# Mutations in a minibinder against a RimI-like acetylase

The methionine that begins the target chain lies at one end of the binding site, which continues along the adjoining strand and takes in a neighbouring strand, a loop and one face of a helix. The target is a ribosomal protein S18 acetylase RimI-like enzyme from Flavobacteriaceae, and the design is a 71-residue minibinder. All complexes are modelled, so every structure and binding outcome is a prediction rather than a measurement.

Target sequence: MKSIKNITAEETYSIRKEVLRKGIDLPYEFNGDFDKDTFHLGAYKNGELVGVVSFMRVKCDSLKGNQYQLRGMATLSKARGLGFGRLLINTATNELKKKEVDFIWCNAREVALKFYENNGFKILGDSFEIDKVGTHFKMYKNLNL

Starting binder: QYSKMIQFFIKYVKSGNLELAIFETKEEIKEFKELKKQLKESDDEDDKEVLELIEKGLKSGKIQIRNPKKQ

The two are predicted to dock like this:
């Protein structure tokens, strides 16, 4: 059984650390994790937490309207290729549409470009480098389509 | 009497935090149908509440039964 559940910020930390910060000296606790409008989703396989994502009410200057930033998308290696990332995005999209949000945006690692494109995101602007983490692209998803 | 999977499902349904559950294998679907049958036959008020939450989730699409790839 695959399931998606609202979880706490603290429940994201183990997977964020293992997947996003392995060998990287950067925080796995994010500013905004406890903001009133922030929410976190967990993906479960037979009751085991295998994936996480967070959404924060943060604006991208290049986009107009009501926006959420997607942060901390991560799936354990043993659970990749089973559709959990797509389930997380689709579940969040449904919740954000109910909140009348116009756009989701993120700073996507280059290796994740195809994943986000397959989930309705488009590249916004040029690539940029984040020290220790590598090449990134700002991406967005229009929730009104 | 329920499997660990069904116990987890009941816990998540009752918590109000469940946003999606997918039953997709033949065994998972069988266990889900047995759960609904037992809840429908129960006189317990908590079981009636769980059944109501399950039916609401099925109607909203938060609870999905996906057929295995077979005609």
């Amino acid at each position: 059984m695959k399931s998606i559940k609202n979880i706490t910020a603290e429940e994201t930390y183990s997977i964020r650390k293992e997947v996003l910060r392995k060998g990287i000296d950067l925080p796995y606790e994010f500013n905004g994790d406890f903001d009133k409008d922030t929410f976190h989703l967990g993906a479960y396989k037979n009751g085991e937490l295998v994936g996480v994502v967070s959404f924060m009410r943060v604006k991208c200057d290049s986009l107009k309207g009501n926006q959420y930033q997607l942060r901390g998308m991560a799936t354990l290696s043993k659970a990749r290729g089973l559709g959990f990332g797509r389930l997380l995005i689709n579940t969040a999209t449904n919740e954000l549409k109910k909140k009348e949000v116009d756009f989701i945006w993120c700073n996507a690692r280059e290796v994740a470009l195809k994943f986000y494109e397959n989930n309705g995101f488009k590249i916004l602007g040029d690539s940029f480098e984040i020290d220790k983490v590598g090449t990134h692209f700002k991406m967005y998803k229009n929730l009104n389509l | 009497q329920y499997s660990k999977m069904i116990q987890f499902f009941i816990k998540y349904v009752k918590s109000g935090n469940l946003e999606l559950a997918i039953f997709e294998t033949k065994e998972e679907i069988k266990e889900f149908k047995e759960l609904k049958k037992q809840l429908k036959e129960s006189d317990d008020e908590d079981d009636k509440e769980v059944l109501e939450l399950i039916e609401k989730g099925l109607k909203s699409g938060k609870i999905q039964i996906r057929n295995p790839k077979k005609q």

The binder's first strand pairs with the target backbone at Lys2 and Ile4, while its first helix lies against target Met1, Lys5, Tyr44, Asn46 and Gly47. Each trial makes one mutation in the best design so far, called the reference.

## Trial 1: Phe8→Ala

Under the Phe8→Ala variant, interaction with the target is predicted to be favoured. Phe8, in the binder's first helix, rests against the target loop at Asn46 and Gly47, whereas alanine only grazes Gly47. Binder Tyr12 now contacts Gly47 and hydrogen-bonds to its backbone, suggesting that removing the ring lets this neighbour settle against the loop. The variant becomes the reference.

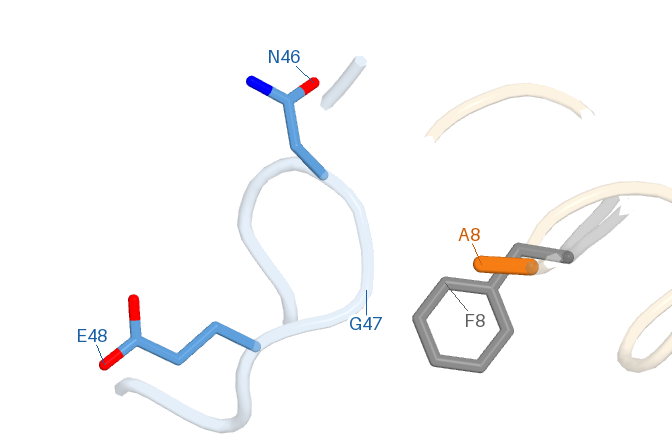
Phe8→Ala beside target Asn46, Gly47 and Glu48, with the old side chain gray, the new one orange and target residues blue. Dashes in these pictures mark polar contacts in a single prediction; the text counts only contacts that most of the models share.

## Trial 2: Ala21→Leu

The next change is Ala21→Leu, and the predicted outcome is a decline in binding. Alanine, on the binder's pairing strand, only brushes target Met1, Lys2 and Ser3. Leucine presses against Met1 and Ser3, and binder Tyr12 picks up the same residues. The added contact brings no benefit, perhaps because leucine crowds the junction between the strands. Ala21 stays.

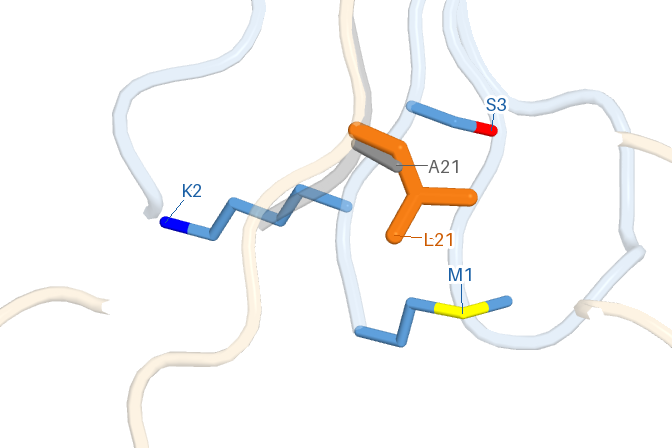
Ala21→Leu beside target Met1, Lys2 and Ser3.

## Trial 3: Glu28→Pro

Carrying Glu28→Pro, the binder is expected to bind far worse than the reference. Glu28, in the binder's second helix, lies against target Met1 and hydrogen-bonds to its backbone. The variant cannot be placed reliably on the target, so its contacts are unknown. Proline has no polar side chain to make that bond and may also distort the helix. Glu28 is retained.

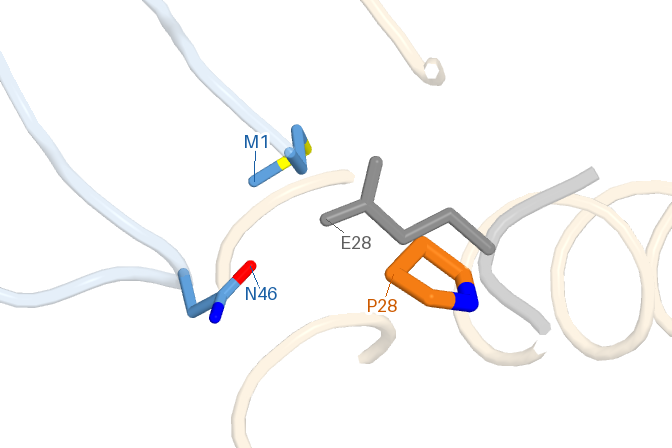
Glu28→Pro with target Met1 and Asn46.

## Trial 4: Glu19→Asp

With the reference as the baseline, Glu19→Asp lowers predicted affinity. Glu19, on the binder's strand, pairs with the backbone of target Ile4, hydrogen-bonds to Asn6 and reaches Thr91 and the like-charged Glu95. Aspartate keeps the bonds and Thr91 but withdraws from Glu95, contacting Ile4, Lys5 and the Asn6 backbone instead. Binder Asn17 also trades its backbone-to-backbone bond with Asn6 for another hydrogen bond to that backbone. Holding the charge nearer the strands may disturb their pairing. The mutation is dropped.

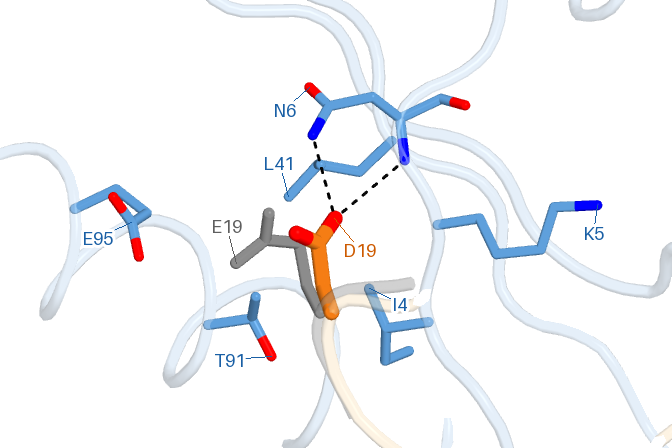
Glu19→Asp among target Ile4, Lys5, Asn6, Leu41, Thr91 and Glu95.

## Trial 5: Ile22→Phe

After Ile22→Phe, the binder is predicted to bind more loosely. Ile22, on the binder's strand, pairs with the backbone of target Lys2 and sets its side chain against Leu87. Phenylalanine does both and also leans on Lys2, while binder Glu24 loses its packing against that lysine. The ring may simply displace an existing contact. The reference is unchanged.

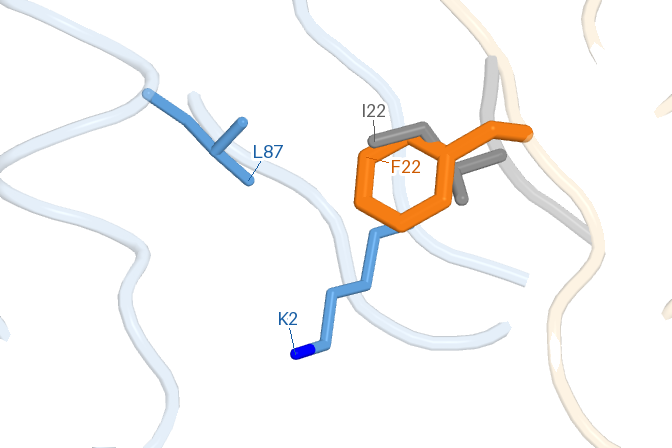
Ile22→Phe beside target Lys2 and Leu87.

## Trial 6: Ile22→Trp

Under the Ile22→Trp variant, interaction with the target is expected to be disfavoured. Isoleucine's contacts with target Lys2 and Leu87 have no counterpart to compare, because the modelled placement of this variant is uncertain. The indole may be too bulky for the space beside Leu87. Ile22 remains.

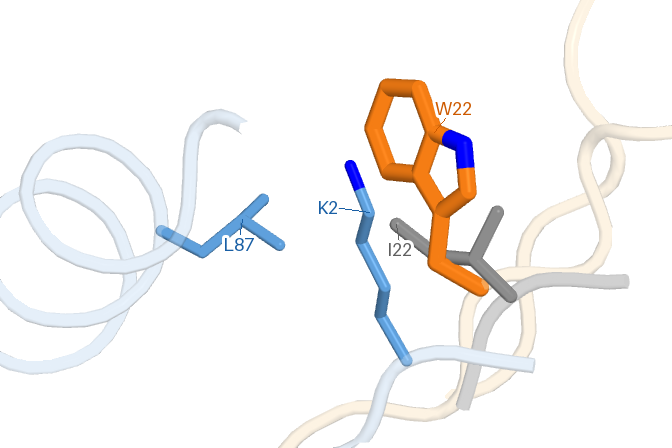
Ile22→Trp beside target Lys2 and Leu87.

## Trial 7: Glu19→Asn

Glu19→Asn is introduced, and predicted binding is essentially unchanged. Asparagine preserves the pairing with target Ile4, the hydrogen bond to Asn6 and the contact with Thr91. It gives up Glu95, touches Ile4 and bonds to the Asn6 backbone, while binder Tyr12 gains contact with Ser3. These contacts resemble those of aspartate, which suggests that a side chain of this length is better tolerated when neutral. The reference keeps Glu19.

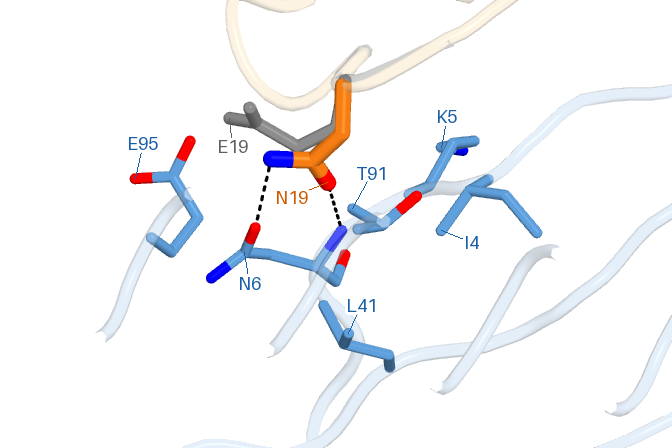
Glu19→Asn among target Ile4, Lys5, Asn6, Leu41, Thr91 and Glu95.

## Trial 8: Glu24→Phe

Carrying Glu24→Phe, the binder is predicted to bind much more weakly than the reference. Glu24, in the loop after the binder's strand, lies along target Lys2 and forms a salt bridge with it. No dependable arrangement of the complex emerges for the variant. Phenylalanine cannot pair with the lysine's charge, a plausible reason for the loss. Glu24 is kept.

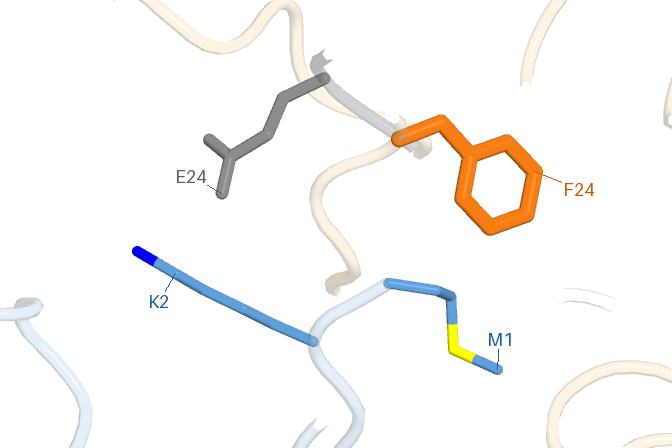
Glu24→Phe near target Met1 and Lys2, with the variant laid onto the earlier design's pose.

## Trial 9: Leu20→Tyr

Relative to the reference, Leu20→Tyr reduces computed affinity. Leu20, on the binder's strand, meets target Ile4 through both backbone and side chain. Tyrosine does likewise and extends to Leu87, but its neighbours rearrange: binder Ile22 leaves Leu87 for Lys2, and Glu19 loses Thr91 while closing on Asn6. The larger ring appears to push them off the target helix. Leu20 stays.

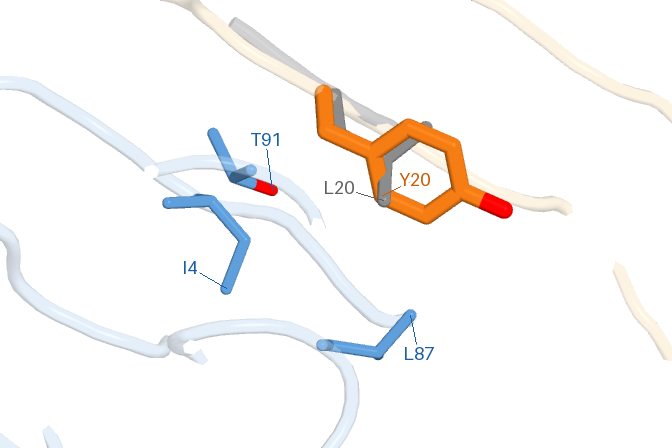
Leu20→Tyr beside target Ile4, Leu87 and Thr91.

## Trial 10: Asn17→Thr

After Asn17→Thr, the binder likely binds tighter, according to the prediction. Both residues, in the binder loop leading into the strand, make a backbone-to-backbone hydrogen bond with target Asn6. Elsewhere, binder Tyr12 loses its packing against Gly47. The contacts do not explain the gain, although β-branched threonine may favour an extended backbone here. The variant, with Ala8 and Thr17, becomes the reference.

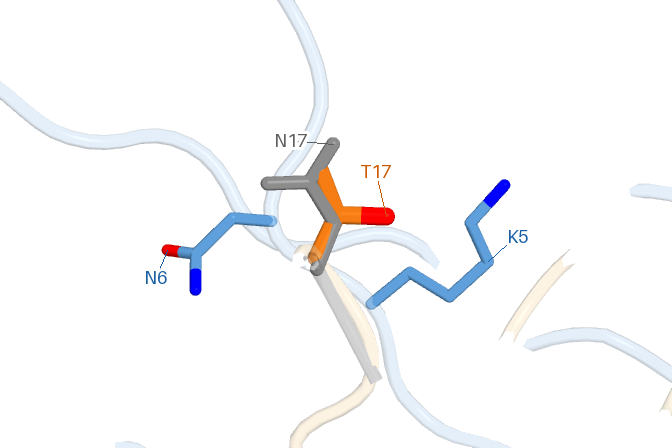
Asn17→Thr beside target Lys5 and Asn6.

## Trial 11: Glu19→Ser

The Glu19→Ser variant is predicted to disfavour interaction with the target. Serine maintains the pairing with target Ile4 and a hydrogen bond to Asn6, touches Ile4, and replaces the charge clash at Glu95 with a hydrogen bond. However, it loses Thr91, which both glutamate and asparagine reach. That loss may outweigh the relief of repulsion. Glu19 is retained.

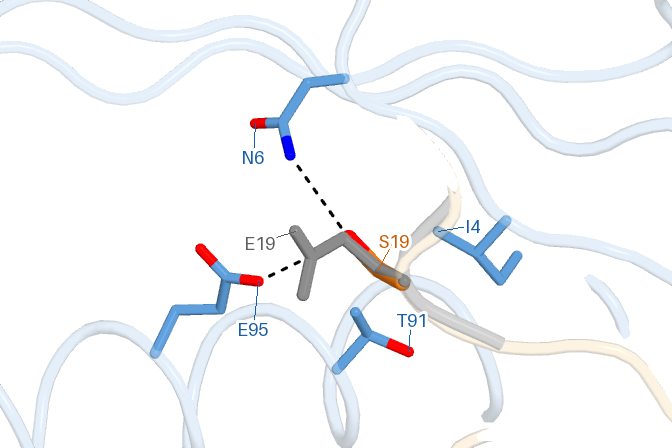
Glu19→Ser among target Ile4, Asn6, Thr91 and Glu95.

## Trial 12: Tyr12→Phe

The binder receives Tyr12→Phe, and the predicted outcome is a large improvement. Tyr12, in the binder's first helix, contacts target Ser3, Lys5 and Tyr44 and hydrogen-bonds to the Gly47 backbone. Phenylalanine gives up Ser3 and the bond, keeps Lys5 and Tyr44, and sits directly against Gly47. The lysine's aliphatic stem, the tyrosine ring and the glycine offer a largely nonpolar surface, where a hydroxyl may cost more to bury than its bond repays. Phe12 joins the reference.

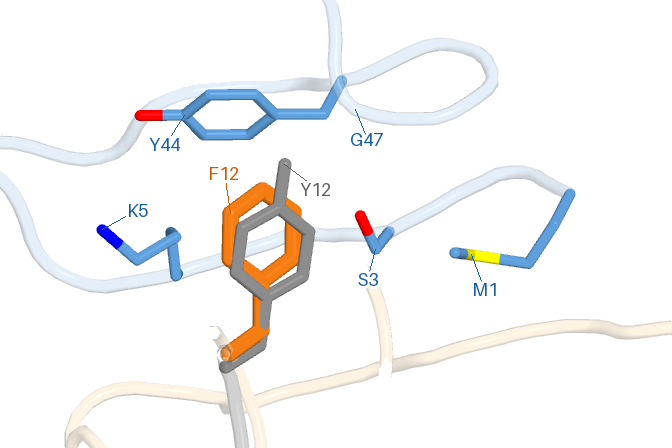
Tyr12→Phe among target Met1, Ser3, Lys5, Tyr44 and Gly47.

## Trial 13: Asn67→Asp

Carrying Asn67→Asp, the binder is expected to bind much like the reference. The position is in a loop near the binder's C-terminus, and neither residue makes lasting contact with the target, so the added charge probably has little to act on. The mutation is not adopted.

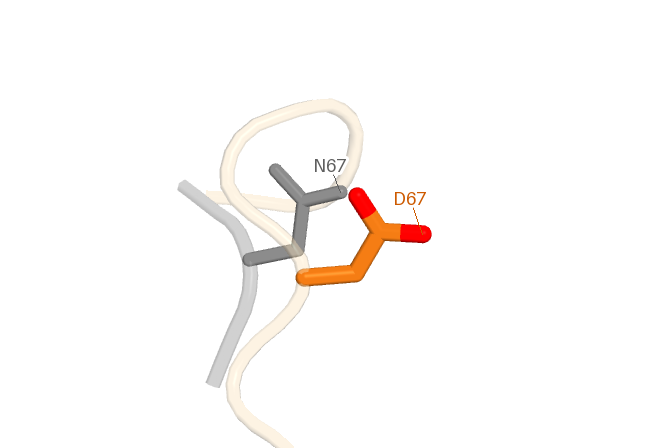
Asn67→Asp, with no target residue close enough to be drawn.

## Trial 14: Glu19→Gly

Against the reference, Glu19→Gly sharply lowers predicted affinity. Only the backbone pairing with target Ile4 survives, as the hydrogen bond to Asn6 and the contacts with Thr91 and Glu95 disappear. Glycine's flexibility may also loosen the binder's strand. Removing the charge clash appears to be poor compensation, and Glu19 stays.

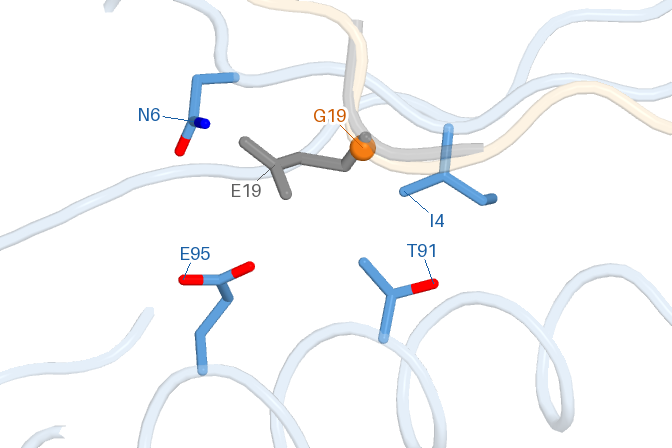
Glu19→Gly among target Ile4, Asn6, Thr91 and Glu95.

## Trial 15: Ile22→Phe

After Ile22→Phe, now alongside Thr17 and Phe12, the binder is predicted to bind about as before. The ring again preserves the pairing with target Lys2 and the contact with Leu87, and adds packing against Lys2. Unlike in trial 5, binder Glu24 loses nothing, which may account for the milder result. The reference keeps Ile22.

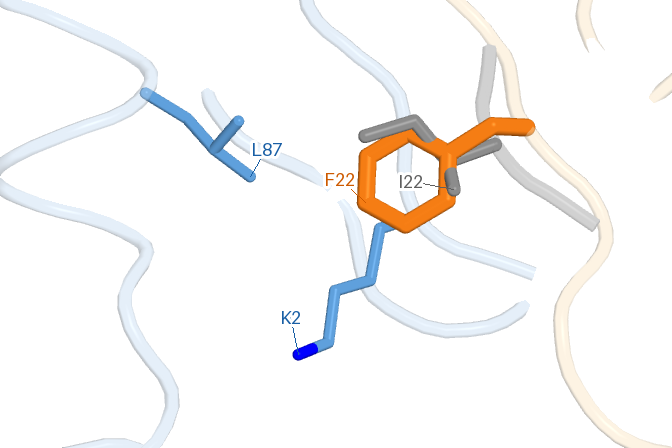
Ile22→Phe beside target Lys2 and Leu87.

## Trial 16: Phe12→Leu

Under the Phe12→Leu variant, interaction with the target is predicted to be strongly disfavoured. Phenylalanine spans target Lys5, Tyr44 and Gly47, but leucine reaches only Lys5. Hydrophobicity alone seems insufficient, and the patch probably needs the length and flat face of an aromatic ring. Phe12 is retained.

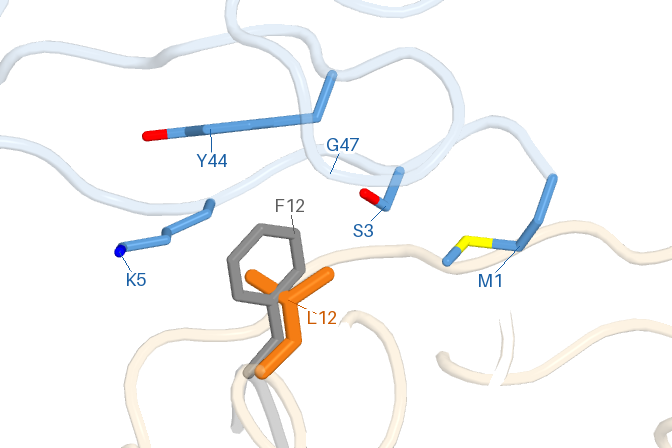
Phe12→Leu among target Met1, Ser3, Lys5, Tyr44 and Gly47.

## The final design

The best design carries Phe8→Ala + Tyr12→Phe + Asn17→Thr. It is predicted to bind far better than the starting binder, and its interface is modelled with confidence.

Final binder: QYSKMIQAFIKFVKSGTLELAIFETKEEIKEFKELKKQLKESDDEDDKEVLELIEKGLKSGKIQIRNPKKQ

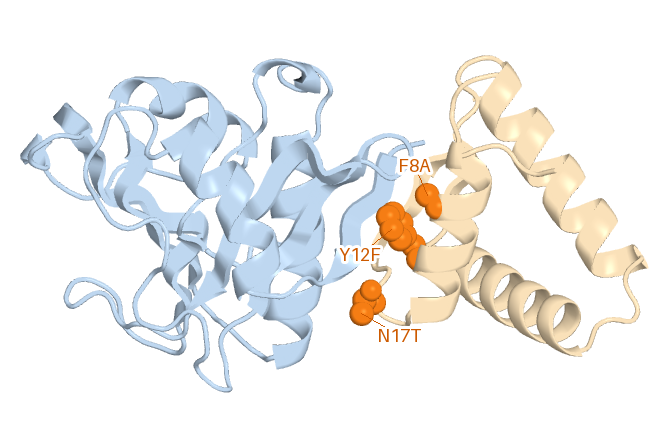
The final complex, with the target pale blue, the binder pale orange and the side chains that differ from the start as orange spheres.

## What this target asks of a binder

The predictions favour a binder that pairs with the target backbone at Lys2, Ile4 and Asn6, here through binder positions 22, 19, 20 and 17. Along this stretch they prefer threonine at 17, leucine at 20 against target Ile4, alanine at 21, and isoleucine at 22 against target Leu87, with phenylalanine there at best equivalent. Position 19 suits glutamate or asparagine, which hydrogen-bond to target Asn6 and reach Thr91.

In the binder's first helix, they favour phenylalanine at 12 over target Lys5, Tyr44 and Gly47, with a small residue at 8. Target Met1 is surrounded by binder Met5, Phe9 and Phe23, which were not varied, and by Glu28, which bonds to its backbone. Binder Glu24 supplies the counter-charge for target Lys2.

The models argue against extra bulk at binder positions 20 and 21, tryptophan at 22, and aspartate, serine or glycine at 19. Along with that glycine, the largest predicted losses come from leucine at 12, phenylalanine at 24 and proline at 28.